Q: What is the target, and where does the binder sit on it?

A: It is an (S)-ureidoglycine aminohydrolase cupin domain-containing protein from Actinomycetota, possibly just one domain of it. A nanobody covers a patch of strands and loops that mixes hydrophobic side chains with charged ones, many of them glutamates.

Q: Here is the target sequence: MSTEQTVLDAEALDAGYKPFLVEGAETGELSELIGRAGVRAGVFRVQPREYPDRTPVPYLFETDEYIWVIEGEVHIESKTGQRTVLRAGDSAYFRQGSESTWTFHAPFRKFSVEIETEEAGA

And here is the starting nanobody, numbered sequentially along the chain: EVQLVESGGGLVQAGESLRLSCAASGSTDDGFSAGWYRQPPGKQREGVAAINSNDGTSYAESVKGRFAISKANAKNTVYLQMNSLRPEDTAVYYCKVYRGKSRYWGQGTQVTVSS

This is the structural model for those sequences.
Amino acid sequence: MSTEQTVLDAEALDAGYKPFLVEGAETGELSELIGRAGVRAGVFRVQPREYPDRTPVPYLFETDEYIWVIEGEVHIESKTGQRTVLRAGDSAYFRQGSESTWTFHAPFRKFSVEIETEEAGA
Amino acid sequence: EVQLVESGGGLVQAGESLRLSCAASGSTDDGFSAGWYRQPPGKQREGVAAINSNDGTSYAESVKGRFAISKANAKNTVYLQMNSLRPEDTAVYYCKVYRGKSRYWGQGTQVTVSS
């Protein structure tokens, strides 16, 4: 099947959410938009009153990652103690190797694009 | 912790087929995303095929129509069916599996296609 374009419409998005693990713990859900090898993209969510809503979780970025916050907000504390709040409409970039603590304020959703540096097109 | 075991590589003639397998050990996951990558002699590793947690697939232009990625979630295994092999497909093939925020690489399996 051709993959010239792919679409994650509202129905496919809702049907596609799967548990997302961070250090072995289910931490929200991800609904993926398939694209080229070396890039993982999709919508990540945290639902109200389910883990990890309002619970600080560790976040290690193993890839470069760009995000767009669709809904809600997240409070981020960097390893150096810098605090950032990202809210609906905000975009951010996280460099591979970044470590931080994320506290989601559900309902929360973000679109994410994770880019493998070792998989840069040859 | 996840360990990946690749198998199915080898030496074949142009036009033949091979099927690679990559079995993930450790905790079972109902849905995972995975990909196949290859490193041709003297070149950088490149993406070949990807499959997401919802079975959506994507392929490098050079393999479209010849290769097919699939997975068996219950077995934590991803496959790459390689048909109509060409000498330029010669490479070490690697699988990669995402488990949530973490990614894991296999050790690689050699595929050699002679003319």

What holds them together?

A: The structures and effects here are all computed, from models scored at the interface, and none is measured. CDR2 lies along the target's Glu32 to Ala37, while CDR3 reaches its Phe20 to Val22, Arg40, Glu62, Glu65 and Glu116. Swaps are always in the binder.

Q: What does N54D do? In CDR2, Asn54 hydrogen-bonds to the backbone of the target's Gly16.

A: The mutant is inferior to the start by the score, and no reliable complex is predicted. Aspartate lacks the amide's hydrogen-bond donor, which may be what that backbone needs.

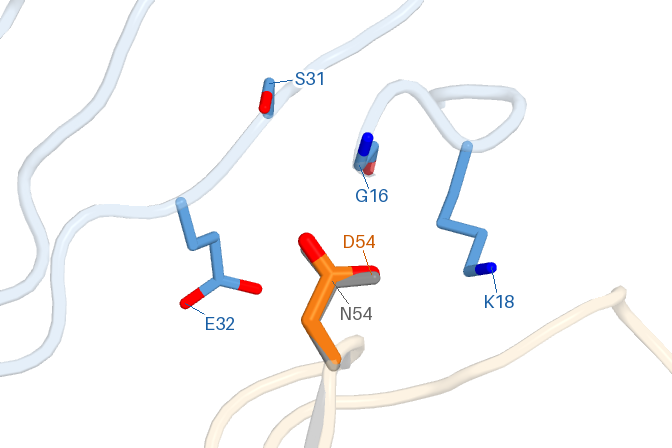
N54D on the earlier pose near Gly16 and Lys18, with the old side chain gray, the new one orange and target residues blue. The close-ups each come from a single predicted structure, whose polar contacts are dashed; the description keeps to bonds found in a majority of the models.

Q: What about S53Y, Y59E, S102R and R103N together? Ser53 hydrogen-bonds to the target's Glu32, the binder's Tyr59 has no steady partner, and Ser102 grazes the target's Glu62. In CDR3, Arg103 hydrogen-bonds to that glutamate and forms a salt bridge with the target's Glu116.

A: The set is computed to be strongly unfavorable, leaving the binder's placement uncertain. It disturbs polar contacts in two loops, so no single swap can be blamed.

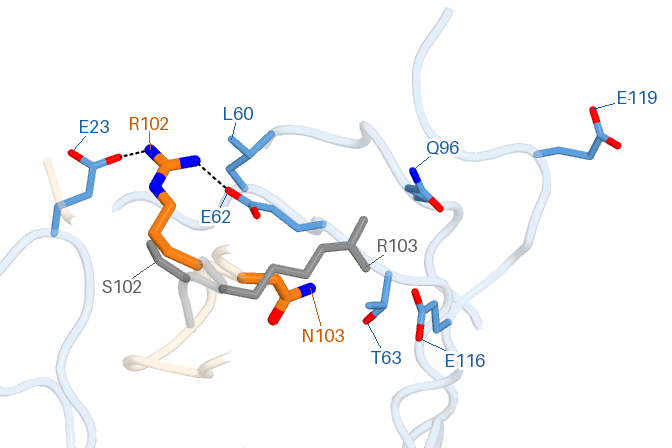
R103N and S102R with the target's Glu62, Thr63 and Glu116.

Q: And Y98L? This CDR3 tyrosine rests against the target's Arg40 and hydrogen-bonds to its Glu116.

A: That is expected to enhance affinity, and the mutant becomes the best design so far. Leucine keeps the Arg40 contact without the hydrogen bond. The binder's Arg103 loses a bond to the backbone of the target's Glu62 and comes near the like-charged Arg40, but gains a salt bridge with the target's Glu114. The smaller side chain may leave it room to settle there.

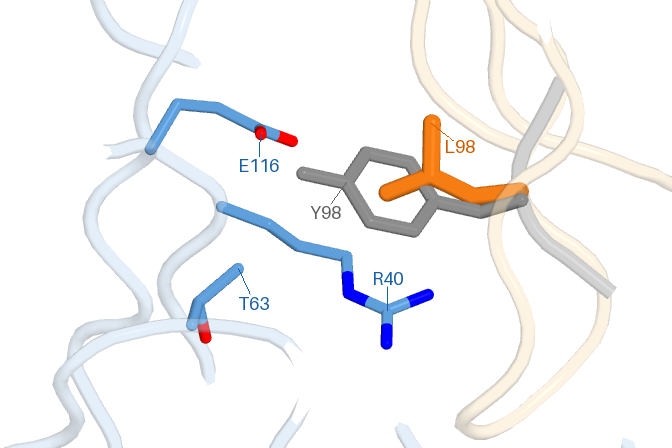
Y98L with the target's Arg40, Thr63 and Glu116.

Q: With Leu98 in place, how does R103S fare? Arg103 pairs with the target's Glu114 and Glu116, touches its Thr63 and bonds through the backbone to its Glu62.

A: It is far inferior by the score, with no dependable binding mode. Serine cannot replace either salt bridge, and this design seems to rely on them.

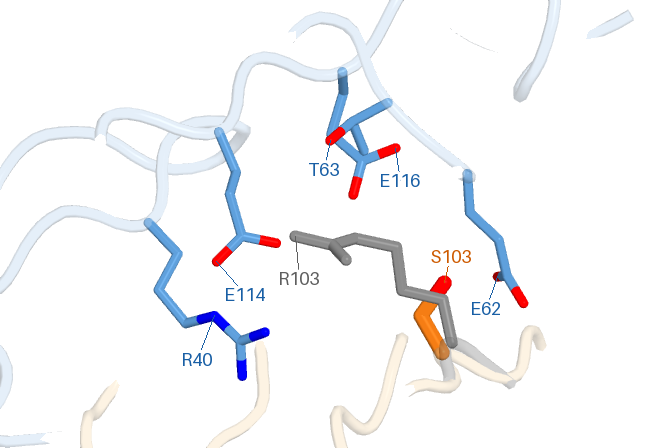
R103S on the earlier pose, near the target's Glu62, Glu114 and Glu116.

Q: Suppose N52V, S53W, K101E and R103H come together. Asn52 and Ser53 meet the target's Glu32, and Arg103 has its two salt bridges. Lys101 lies against the target's Phe20, Val22, Tyr59 and Phe61 and pairs with its Glu65.

A: They are expected to reduce affinity sharply, and the model finds no convincing fit. Putting a glutamate beside Glu65 could cause repulsion, though the other swaps may matter as much.

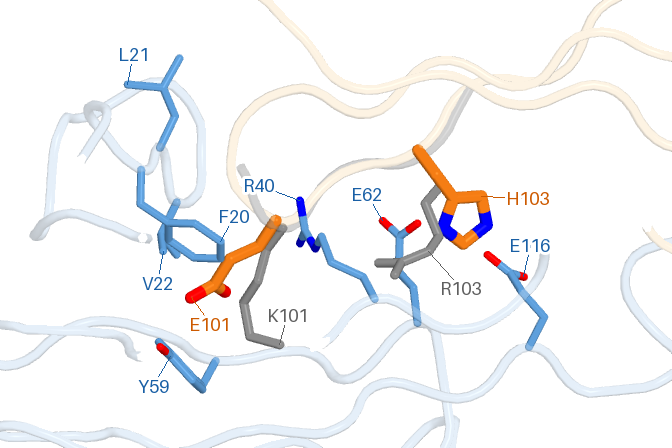
K101E and R103H on the earlier pose, with the target's Phe20, Tyr59 and Glu116.

Q: What if R103W puts a large aromatic in place of the arginine that bridges those two target glutamates?

A: The swap is computed to be very unfavorable, and the complex is poorly defined. Bulk apparently does not make up for the lost charge pairs.

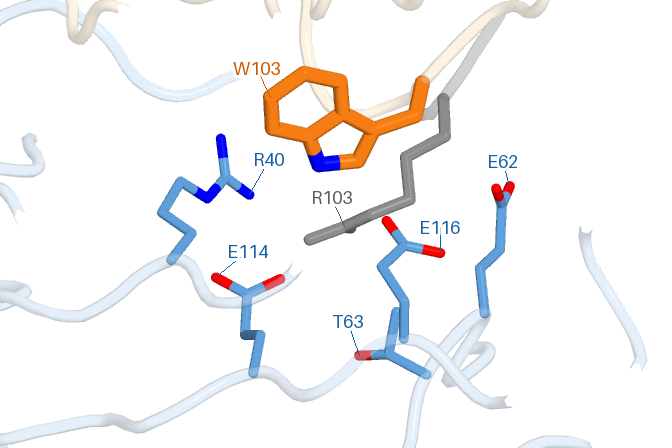
R103W on the earlier pose, among the target's Arg40, Glu114 and Glu116.

Q: And R103P, where the arginine's backbone also bonds to the target's Glu62?

A: This mutant is inferior by the score. The binder adopts a different pose, in which Pro103 only brushes the target's Arg49. Proline has neither a charge nor a backbone NH, so it probably cannot support the original arrangement.

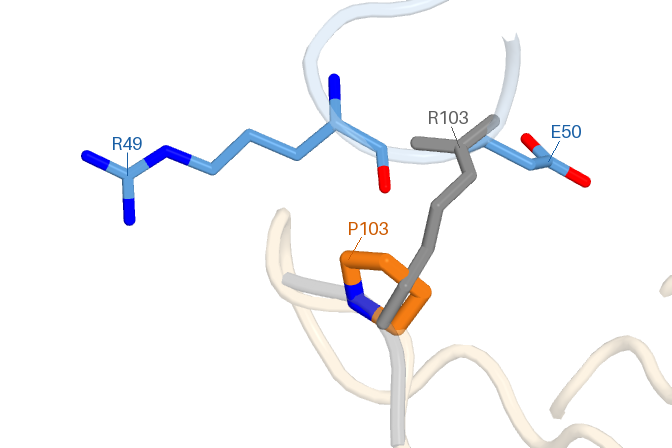
R103P near the target's Arg49 and Glu50, with the old binder laid onto the new pose.

Q: In CDR1, Asp30 hardly reaches the target's Lys18. What does D30Y do?

A: It is computed to be about neutral, so Asp30 stays. Tyrosine lies against the target's Pro19, Leu21 and Glu26 and hydrogen-bonds to the last, while the binder's Gln44 loses touch with the target's Glu118. Added contact need not bring a gain.

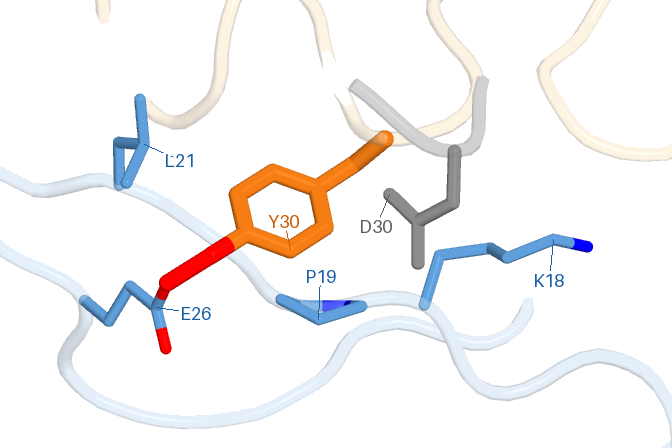
D30Y with the target's Lys18, Pro19, Leu21 and Glu26.

Q: How about K96H? In CDR3, Lys96 leans on the target's Glu116 and forms a salt bridge with it.

A: Affinity is expected to be greatly reduced, and no trustworthy pose emerges. Histidine is shorter and mostly uncharged, so it likely cannot keep that bridge.

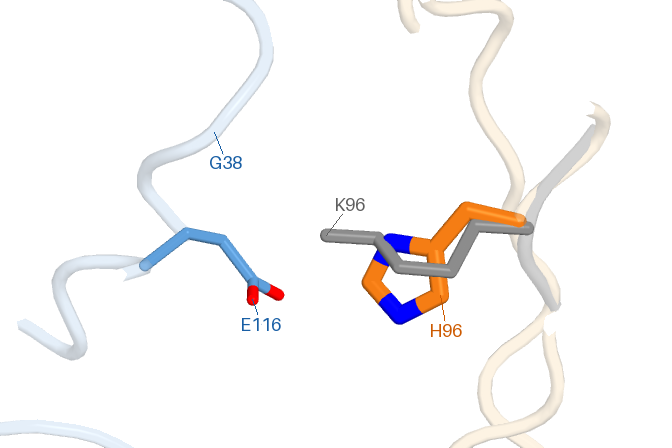
K96H on the earlier pose, beside the target's Gly38 and Glu116.

Q: Gly56 in CDR2 just skims the target's Ile34. What happens with G56N?

A: By the score it is far inferior, and the binder has no settled position. So light a contact does not explain this. Perhaps the turn needs glycine's flexibility or has no room for a side chain.

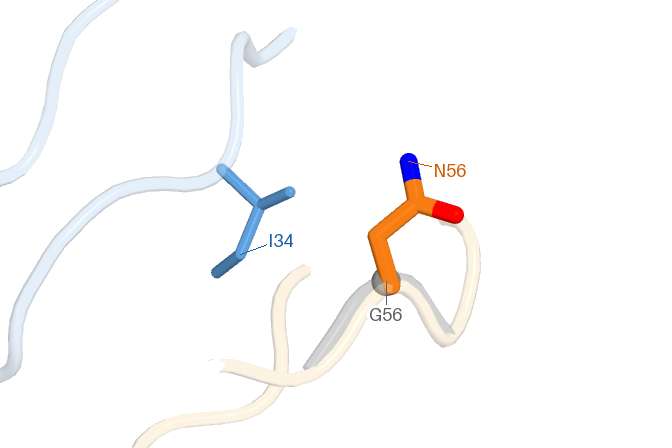
G56N on the earlier pose, next to the target's Ile34.

Q: Nearby, Ser58 touches the target's Ile34 and hydrogen-bonds to the backbone of its Gly35. What about S58D?

A: The swap is computed to be strongly favorable, giving a new best design so far. Aspartate gives up the hydrogen bond but fits against the target's Ile34, Gly35 and Arg36. The binder's Asn52 gains a bond to the backbone of the target's Leu33, while framework Tyr37 and Gln44 each lose a packing contact. A negative charge may suit the neighborhood of Arg36, although no salt bridge is modelled.

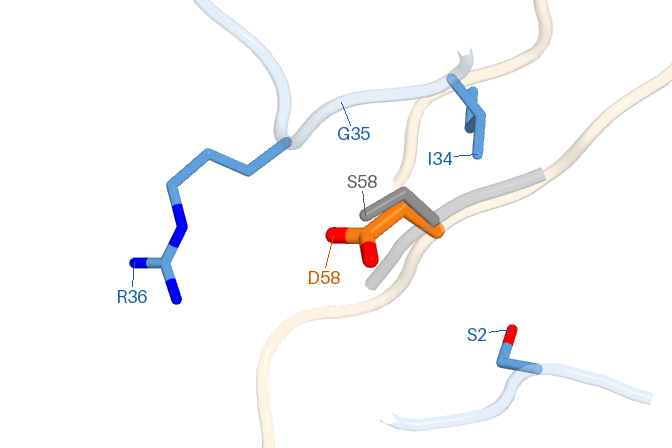
S58D with the target's Ile34, Gly35 and Arg36.

Q: Building on Leu98 and Asp58, what do D30E, A50V, S53K and G100L do? Asp30 grazes the target's Pro19, Ala50 sits on its Ala37, Ser53 bonds to its Glu32, and the Gly100 backbone bonds to its Arg40.

A: Together they are expected to reduce affinity greatly, with no clear docking arrangement. All four enlarge a residue, so crowding is plausible, but its location is unresolved.

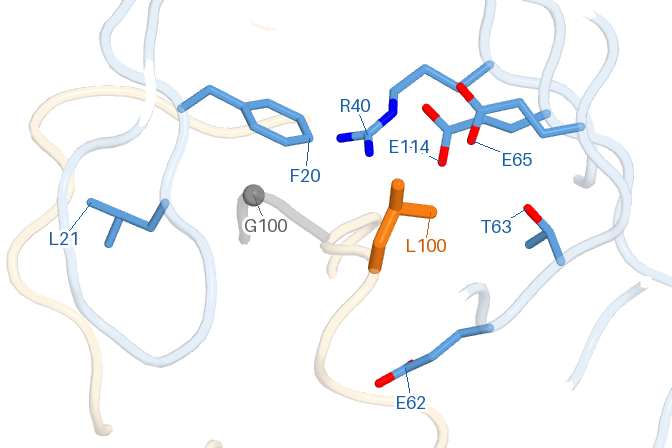
G100L on the earlier pose, with the target's Phe20, Arg40 and Glu65.

Q: Consider T28D, L98Y, R99L and R103Q. Thr28 has no lasting contact, Leu98 meets the target's Arg40, Arg99 lies on its Leu21, and Arg103 pairs with its Glu114 and Glu116.

A: This mutant is much inferior by the score and cannot be placed reliably. Undoing Y98L and removing the salt bridges both echo earlier comparisons, but neither is isolated here.

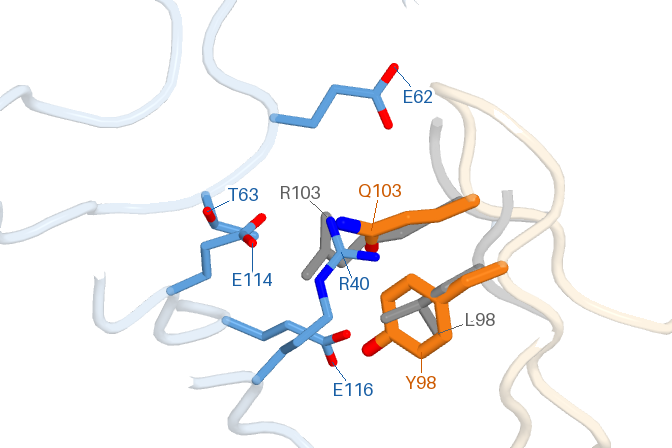
R103Q and L98Y on the earlier pose, near the target's Arg40, Glu114 and Glu116.

Q: What of S53R, L98Y, R99I and G100E? The old residues meet the target's Glu32, Arg40, Leu21 and Arg40, respectively.

A: The combination is computed to be highly unfavorable, and its pose is uncertain. The new charges look complementary to Glu32 and Arg40, but changing three consecutive CDR3 residues may distort that loop.

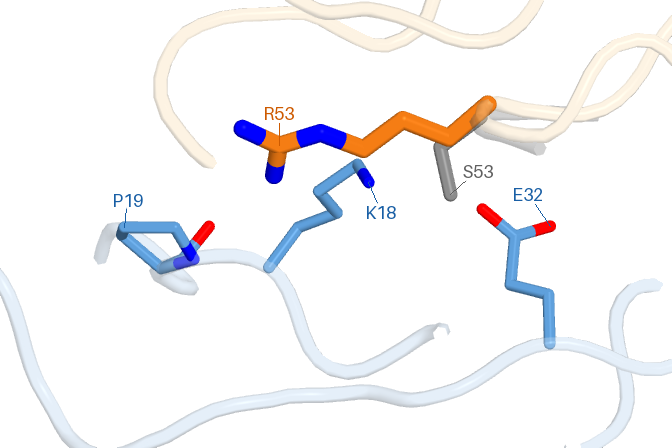
S53R on the earlier pose, with the target's Lys18, Pro19 and Glu32.

Q: Asp58 lies along the target's Ile34, Gly35 and Arg36. How does D58G compare?

A: A large reduction in affinity is expected, and the prediction settles on no firm complex. Glycine removes both the charge and the side chain's packing, which suggests that this contact helps seat CDR2.

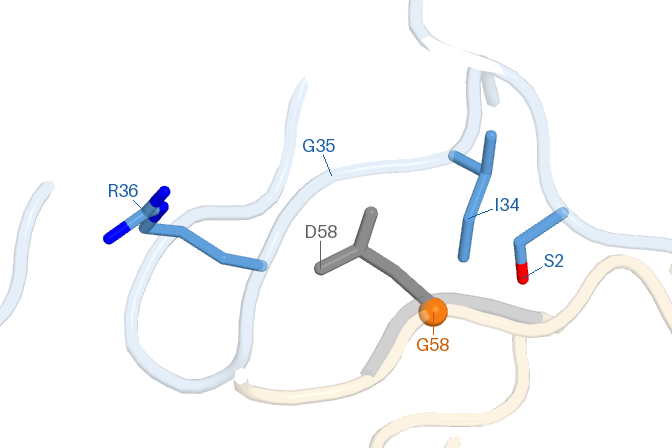
D58G on the earlier pose, beside the target's Ile34, Gly35 and Arg36.

Q: And S53L, Y59H, K101R and R103S? Ser53 bonds to the target's Glu32, and the binder's Tyr59 brushes the target's Ser2. Lys101 lies on the target's Phe20, Val22 and Tyr59 and pairs with its Glu65, while Arg103 bridges to its Glu114 and Glu116.

A: The mutant is superior by the score and becomes the best design so far. Leu53 nestles against the target's Lys18, Leu30 and Glu32, keeping a backbone bond to the last, and His59 has no steady partner. Arg101 retains lysine's contacts and adds a bond to the backbone of the target's Leu60, despite approaching the positive Lys110. Ser103 hydrogen-bonds to the target's Glu62 through both backbone and side chain.

Elsewhere, the binder's Asp30, Tyr37 and Asn52 gain contacts, while its Ser33 and Asn54 each lose a hydrogen bond. R103S alone was very unfavorable in an earlier design, so the other changes, possibly including Asp58, seem to make the arginine dispensable. No one swap can take the credit.

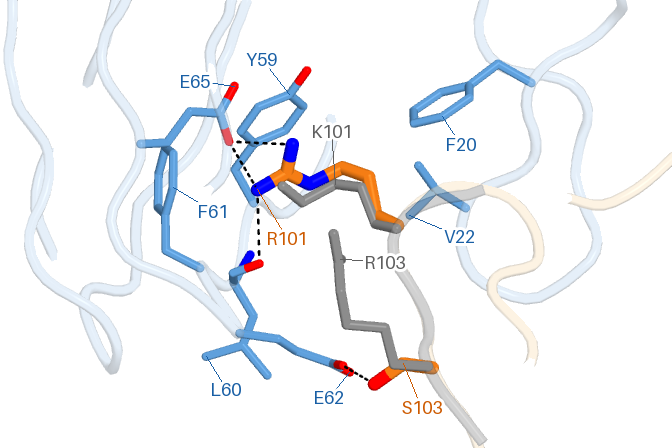
K101R and R103S with the target's Phe20, Leu60, Glu62 and Glu65.

Q: From there, what do S33T, N52R, D58F and G100Y do? Ser33 grazes the target's Glu32 and Arg40, Asn52 bonds to the backbone of its Glu32 and Leu33, Asp58 touches its Gly35 and Arg36, and Gly100 bonds to its Arg40.

A: They are computed to be strongly unfavorable, with no credible pose. Larger side chains may obstruct these close approaches, though their effects cannot be separated.

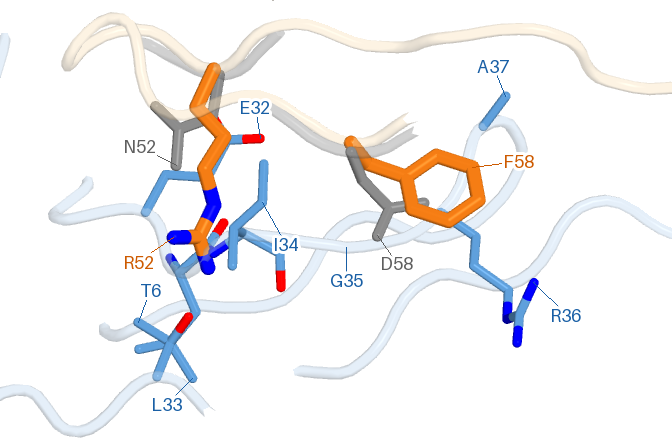
N52R and D58F on the earlier pose, along the target's Glu32 to Ala37.

Q: Which design is best overall?

A: The one carrying S53L, S58D, Y59H, Y98L, K101R and R103S. It is far superior to the start by the score, and its interface is predicted with confidence.

Its sequence is: EVQLVESGGGLVQAGESLRLSCAASGSTDDGFSAGWYRQPPGKQREGVAAINLNDGTDHAESVKGRFAISKANAKNTVYLQMNSLRPEDTAVYYCKVLRGRSSYWGQGTQVTVSS

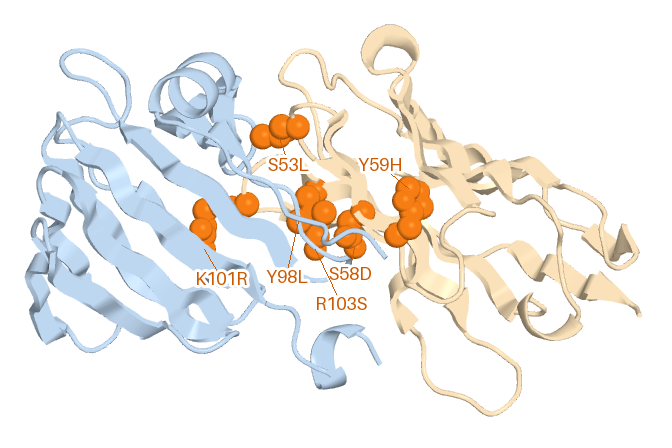
The whole final complex, with the target pale blue, the binder pale orange and side chains that differ from the start as orange spheres.

Q: What does this target want from a binder?

A: In CDR2, the predictions favor aspartate at 58 beside the target's Gly35 and Arg36, asparagines at 52 and 54 bonding to its backbone, and glycine at 56. Leucine at 53 fits near the target's Leu30, though it appears only alongside other swaps.

In CDR3, they favor lysine at 96 for the target's Glu116, leucine at 98 against its Arg40, and a long, positive side chain at 101 that crosses its Phe20, Val22 and Tyr59 to reach Glu65. Position 103 depends on context: arginine serves by pairing with the target's Glu114 and Glu116, and serine bonding to its Glu62 serves only in the final combination.

They argue against an acid at 54, histidine at 96, asparagine at 56, glycine at 58, and tryptophan or proline at 103. Enlarging Gly100 also looks risky, although that evidence comes entirely from combined swaps.